Scientist: The target is a DUF3297 family protein from Siculibacillus lacustris.

Target sequence: MTDTPIPTEDTAADAAPADAAVAVETPPDRLAADPSSPYFNADFLQRGVGVRFKGVEKFNVEEYCVSESWVRLPVGKGTDRRGRPLLIKLTGDVEVWFK

Starting minibinder: SEEEEEEEEAFMLRIMRWIITAFRRRLNGKSMPSARAYRRMLRILRRMLRILRKMSRRNRRNRRRARRIRRLIRRLIRRQEAALEEAEEAEEQQ

Co-folded model of the target and the binder:
Amino acid sequence: MTDTPIPTEDTAADAAPADAAVAVETPPDRLAADPSSPYFNADFLQRGVGVRFKGVEKFNVEEYCVSESWVRLPVGKGTDRRGRPLLIKLTGDVEVWFK
Amino acid sequence: SEEEEEEEEAFMLRIMRWIITAFRRRLNGKSMPSARAYRRMLRILRRMLRILRKMSRRNRRNRRRARRIRRLIRRLIRRQEAALEEAEEAEEQQ
């Protein structure tokens, strides 16, 4: 073994788990567009995920969780100090599909 | 409808910008990615170029955003191709 002190899962996170992610027919339970989030996944995001919240398709969903029944959406055009959109969390039925 | 198409294109362009941001942060970070990680990022970037080619871009604003994003992607691909070659050489010398 090499002298790598960090967990080798850096490679696993980088290597998408992820041939599986490319083949997956259903979007993940939770997905975030914010790269700082542990739920960020570029493979899923680039495929395009449709989100329906309480029966209405939403086009600007920054994060969702199906099992916990919520979405995070931008609030108007406001941003924080780092330029990220201000978000609001709304609870309700969430459906997702790959486009 | 045309309005929905324009919103979907705008959202995809925003997603691509976030992906570019994430990849830049990884490339500027303390730990160097493995060769496998570089190959994954390149695959994603090249796929994004293909998606951009197929966008209708009927909206003038979306056309300008797509052009800017295409330029950023090409710069990032070039940077990563050089880094990948170094990473592959390092692995062969182990």

The structures and binding effects we discuss are computed predictions, not experimental measurements.

What does W18K do in the binder's first helix?

Colleague: The mutant is expected to be a much stronger binder. Trp18 lies against the target's Ala33 and Glu62. Lysine keeps the Ala33 contact, reaches Pro35 and forms a salt bridge with Glu62, so a positive charge probably suits this acidic neighbor better than a ring does. This mutant becomes the parent.

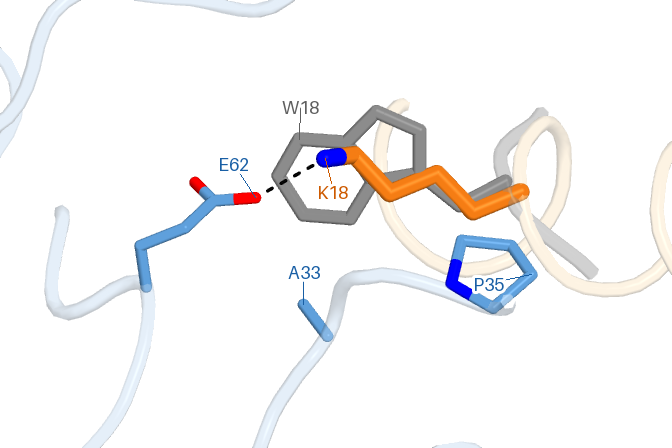
W18K beside Ala33, Pro35 and Glu62, with the old side chain gray, the new one orange and target residues blue. Here and below, any dashes link polar atoms that lie close in one sampled model; the discussion ignores those that don't recur across predictions.

Scientist: And R26A, further along that helix?

Colleague: Predicted binding is about the same. Arg26 only grazes the target's Asp10, and alanine makes no lasting contact, so little seems to be at stake. The parent stays.

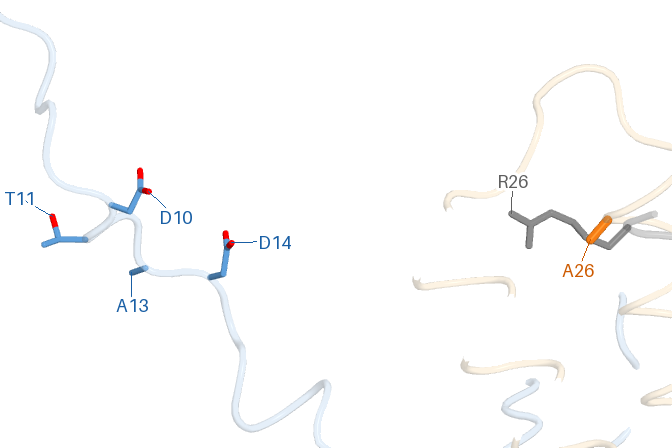
R26A with the target's Asp10, Thr11, Ala13 and Asp14.

Scientist: What about E8M+A22Y, both in the first helix?

Colleague: We expect a weaker binder. Met8 still touches the target's Phe59 and Lys99, but loses the glutamate's salt bridge to Lys99. Tyr22 meets the target's Pro35 and Phe40, as alanine does. The lost bridge may matter, though either mutation could be responsible.

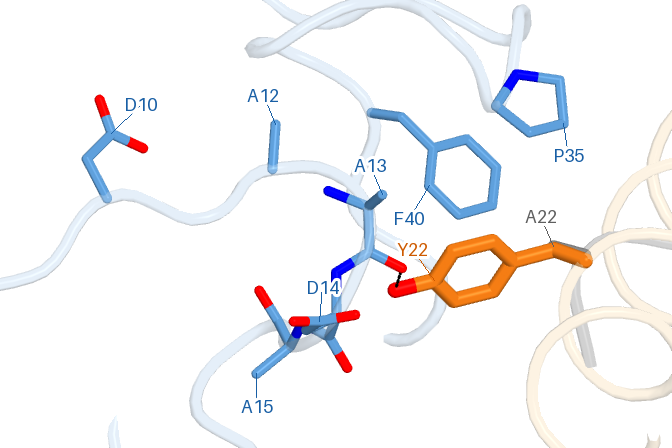
A22Y near the target's Pro35 and Phe40.

Scientist: How does I19D fare, in the same helix?

Colleague: It is expected to be a far weaker binder, and no reliable bound arrangement emerges. Ile19 nestles against the target's Phe40, Ala42 and Gln46. Burying a charge in this largely nonpolar patch is probably costly.

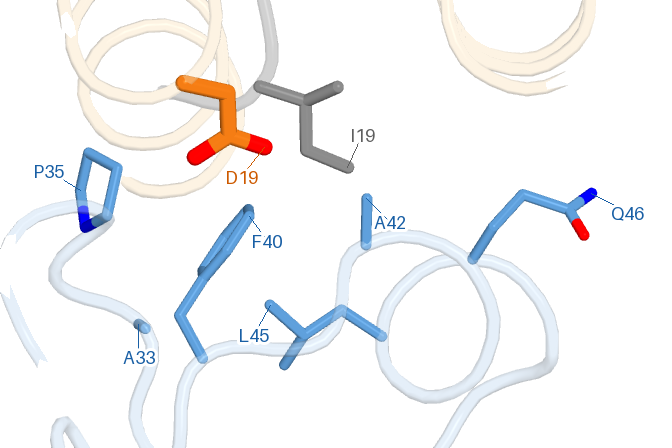
I19D among the target's Phe40, Ala42, Leu45 and Gln46.

Scientist: Back at position 8, what does E8T do?

Colleague: A weaker binder is the prediction. Threonine hardly reaches the target's Phe59 and Lys99. Like methionine, it removes a repulsion from the target's Glu57 but forfeits the salt bridge, suggesting that the attraction to Lys99 is worth more.

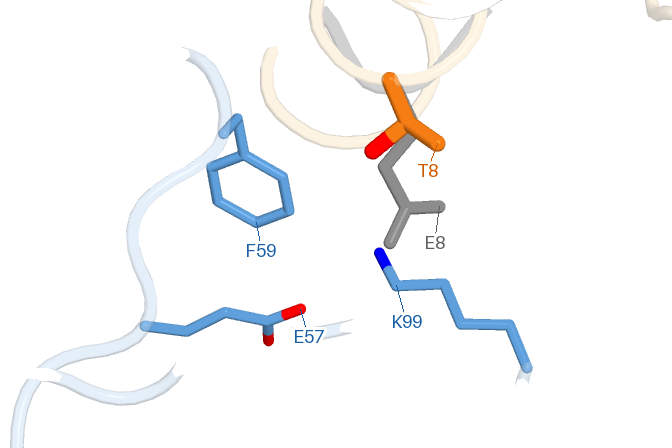
E8T with the target's Glu57, Phe59 and Lys99.

Scientist: And M48N, in the second helix?

Colleague: This mutant is expected to bind more weakly. Met48 rests against the target's Gln46, whereas asparagine hydrogen-bonds to it. The binder's Ile44 gains a backbone hydrogen bond to Gln46 and its Arg47 a salt bridge to the target's Asp43, but Ile19 loses touch with Gln46. The polar gains apparently fail to repay the lost packing.

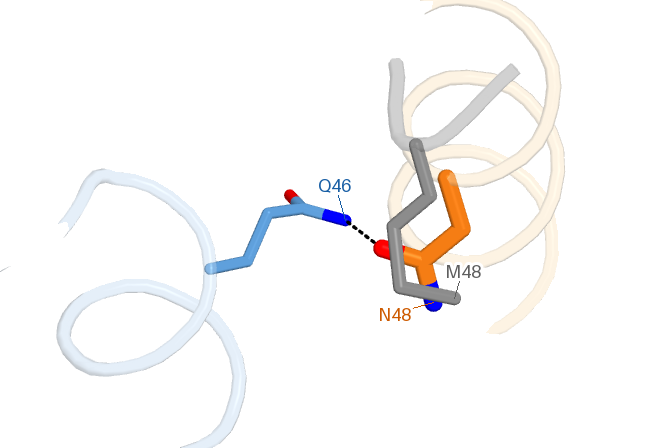
M48N next to the target's Gln46.

Scientist: What happens with I19N+A37I, one in each helix?

Colleague: Expect a much weaker binder, with no dependable placement on the target. Ala37 has no stable contact to lose, while Ile19 covers the target's Phe40, Ala42 and Gln46. A polar residue at 19 is the likelier cause, though it isn't isolated here.

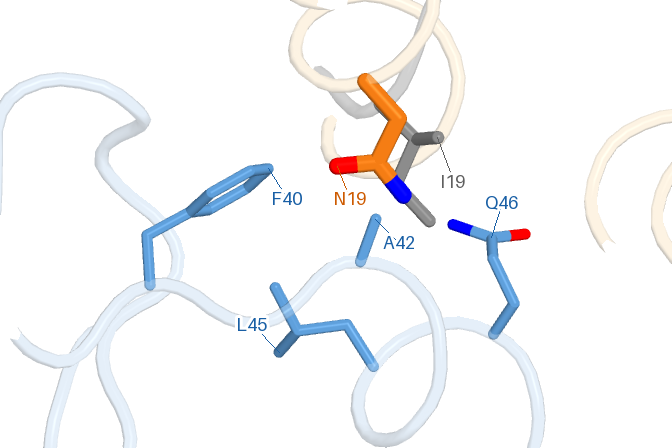
I19N with the target's Phe40, Ala42, Leu45 and Gln46.

Scientist: And I19Y+R43I, also spanning both helices?

Colleague: That too is predicted to be far weaker, and its position is uncertain. The binder's Arg43 has no regular partner on the target. Tyrosine may be too bulky for Ile19's patch, which would make size matter alongside nonpolar character, but R43I could contribute.

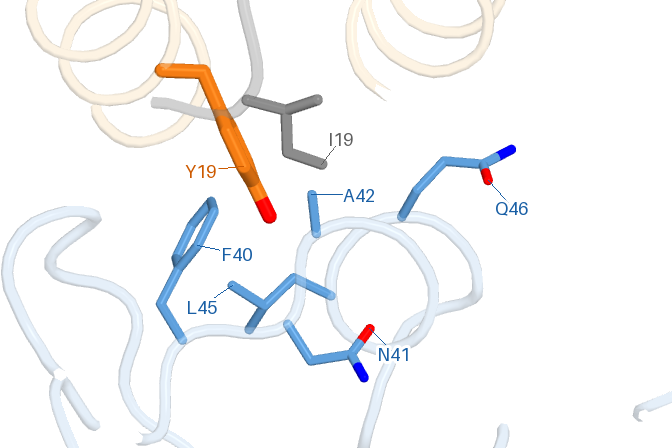
I19Y near the target's Phe40, Asn41, Ala42 and Gln46.

Scientist: What of R40E+I44P, in the second helix?

Colleague: The pair is expected to make a much weaker binder, without a convincing complex. In the parent, Arg40 forms a salt bridge with the target's Asp43, and Ile44 sits against its Ala42, Asp43 and Gln46. Glutamate could repel Asp43 and proline could disrupt the helix; either might suffice.

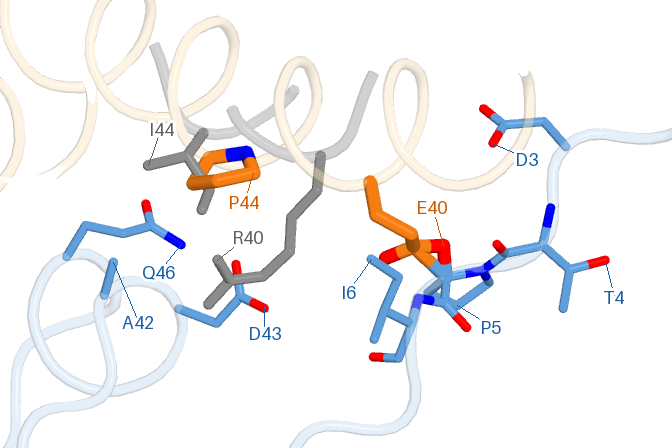
R40E+I44P with the target's Ala42, Asp43 and Gln46.

Scientist: How about E7R+F23L, toward opposite ends of the first helix?

Colleague: Predicted binding is much weaker. Glu7 leans on the target's Phe59, which arginine only brushes, and Leu23 loses the contact Phe23 makes with the target's Ala42. The binder's Ile44 gains a backbone hydrogen bond to Gln46. Poorer packing at either site may explain the drop.

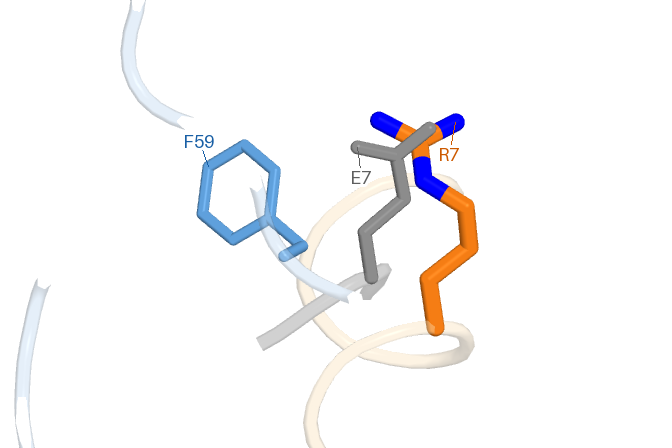
E7R beside the target's Phe59.

Scientist: And K18V+I44W, across the two helices?

Colleague: A far weaker binder is expected, and the complex is poorly defined. Valine cannot form Lys18's salt bridge to the target's Glu62, and tryptophan may crowd Ile44's spot by the target's Ala42, Asp43 and Gln46. Their effects can't be separated.

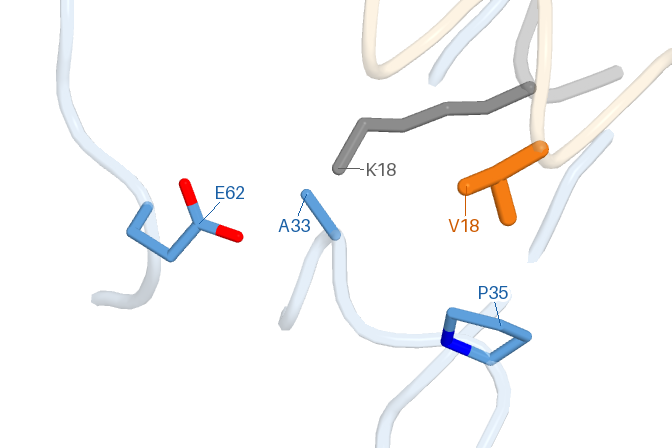
K18V with the target's Ala33, Pro35 and Glu62.

Scientist: What does R47I do in the second helix?

Colleague: It is expected to give a weaker binder. Isoleucine keeps the contact with the target's Gln46 and removes a repulsion from the target's own Arg47. The binder's Arg25 also gains a hydrogen bond to the target's Ser36, and its Arg43 a salt bridge to Asp43. These contacts don't explain the decline.

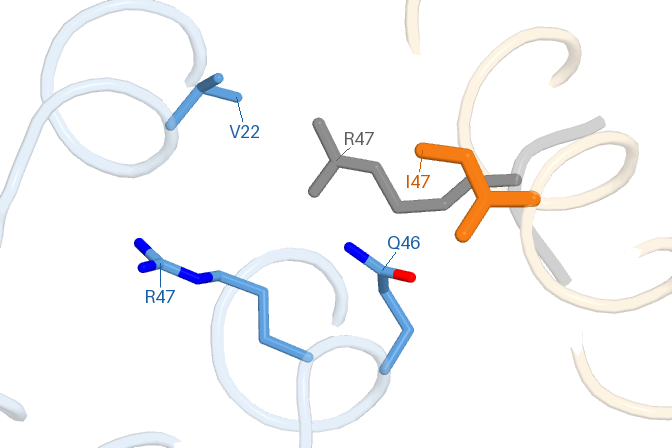
R47I near the target's Val22, Gln46 and Arg47.

Scientist: And I15N, midway along the first helix?

Colleague: The prediction is a much weaker binder. Ile15 presses against the target's Leu45, whereas asparagine just skims Leu45 and Ala33, and the binder shifts position. That hydrophobic contact probably helps seat the helix.

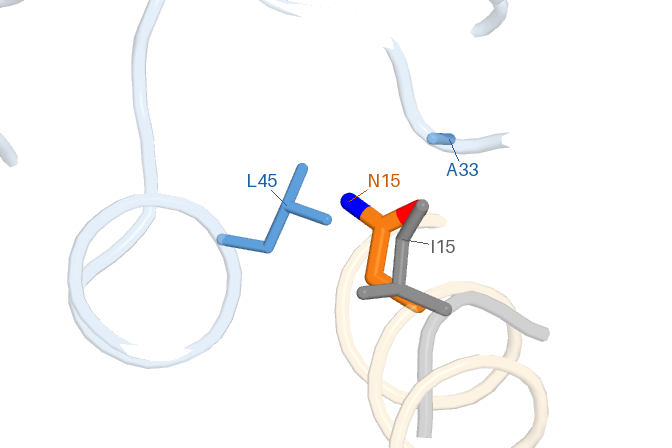
I15N with the target's Ala33 and Leu45.

Scientist: What about R40F+I44H, in the second helix?

Colleague: We expect it to bind far more weakly, with no trustworthy binding geometry. Phenylalanine gives up the salt bridge to the target's Asp43, and histidine replaces Ile44's nonpolar surface with a polar ring. Either change could be the cause.

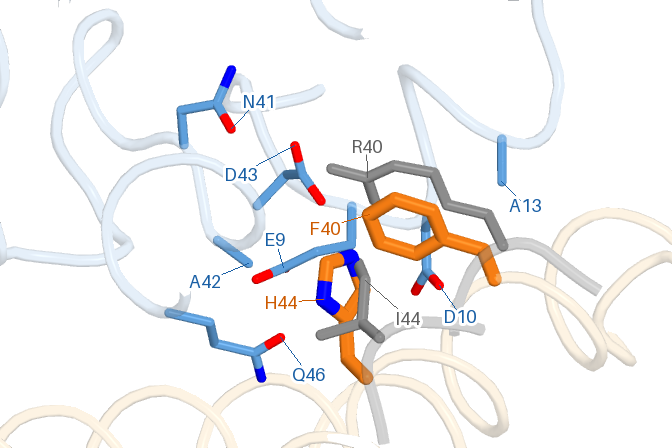
R40F+I44H near the target's Asn41, Ala42, Asp43 and Gln46.

Scientist: How does E7L+F11Y fare, early in the first helix?

Colleague: This one is expected to be a stronger binder. Leu7 keeps the contact with the target's Phe59, now through a nonpolar side chain. Phe11 lies along the target's Phe59, Asn60 and Val61; tyrosine stays against Phe59 and Asn60 and hydrogen-bonds to Val61's backbone. The binder's Arg14 also gains a hydrogen bond to Phe59's backbone. Neither mutation can take sole credit, and both join Lys18 in the new parent.

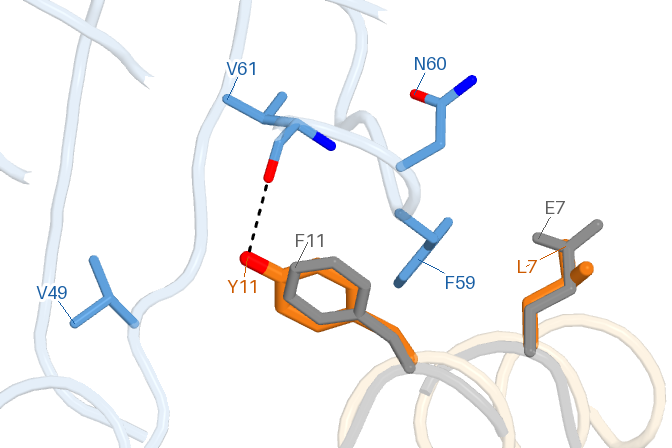
E7L+F11Y with the target's Val49, Phe59, Asn60 and Val61.

Scientist: And E4K+R36E, one in each helix?

Colleague: It is expected to bind about as well as the parent. Lys4 keeps Glu4's contact with the target's Phe59 and adds a salt bridge to Glu57, while Glu36 loses Arg36's faint touch on the target's Pro17. The new bridge brings no evident net gain, so the parent stays.

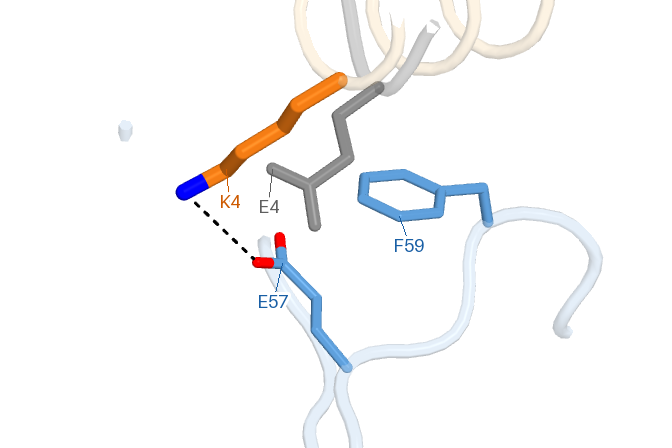
E4K beside the target's Glu57 and Phe59.

Scientist: Which design comes out best overall?

Colleague: The one carrying E7L+F11Y+W18K. It is expected to be a much stronger binder than the starting design, and its interface is predicted with confidence.

Final sequence: SEEEEELEEAYMLRIMRKIITAFRRRLNGKSMPSARAYRRMLRILRRMLRILRKMSRRNRRNRRRARRIRRLIRRLIRRQEAALEEAEEAEEQQ

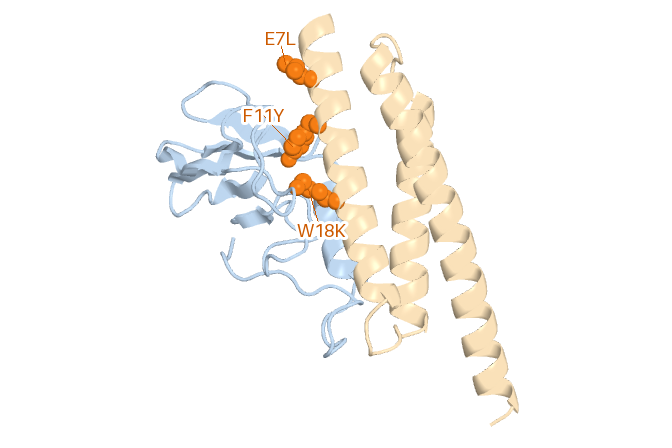
The final complex, with the target pale blue, the binder pale orange and side chains that differ from the start as orange spheres.

Scientist: So what does this target want from a binder?

Colleague: The predictions favor a first helix with medium-sized hydrophobic residues at its core: Ile15 against the target's Leu45, and Ile19 by its Ala42 and Gln46. Around these, they favor Lys18 paired with the target's Glu62 and Glu8 with its Lys99, plus Leu7 and Tyr11 together along the target's Phe59 to Val61 loop. In the second helix, they favor keeping Met48 and Arg47 beside the target's Gln46. Arg40 facing the target's Asp43, Ile44 and Phe23 also look worth keeping, though that evidence comes only from paired mutations.

They disfavor polar side chains at 15, 19 or 48, loss of the charge at 8, and probably bulky rings at 19 or 44. An added hydrogen bond or salt bridge doesn't guarantee stronger predicted binding, especially when it costs packing.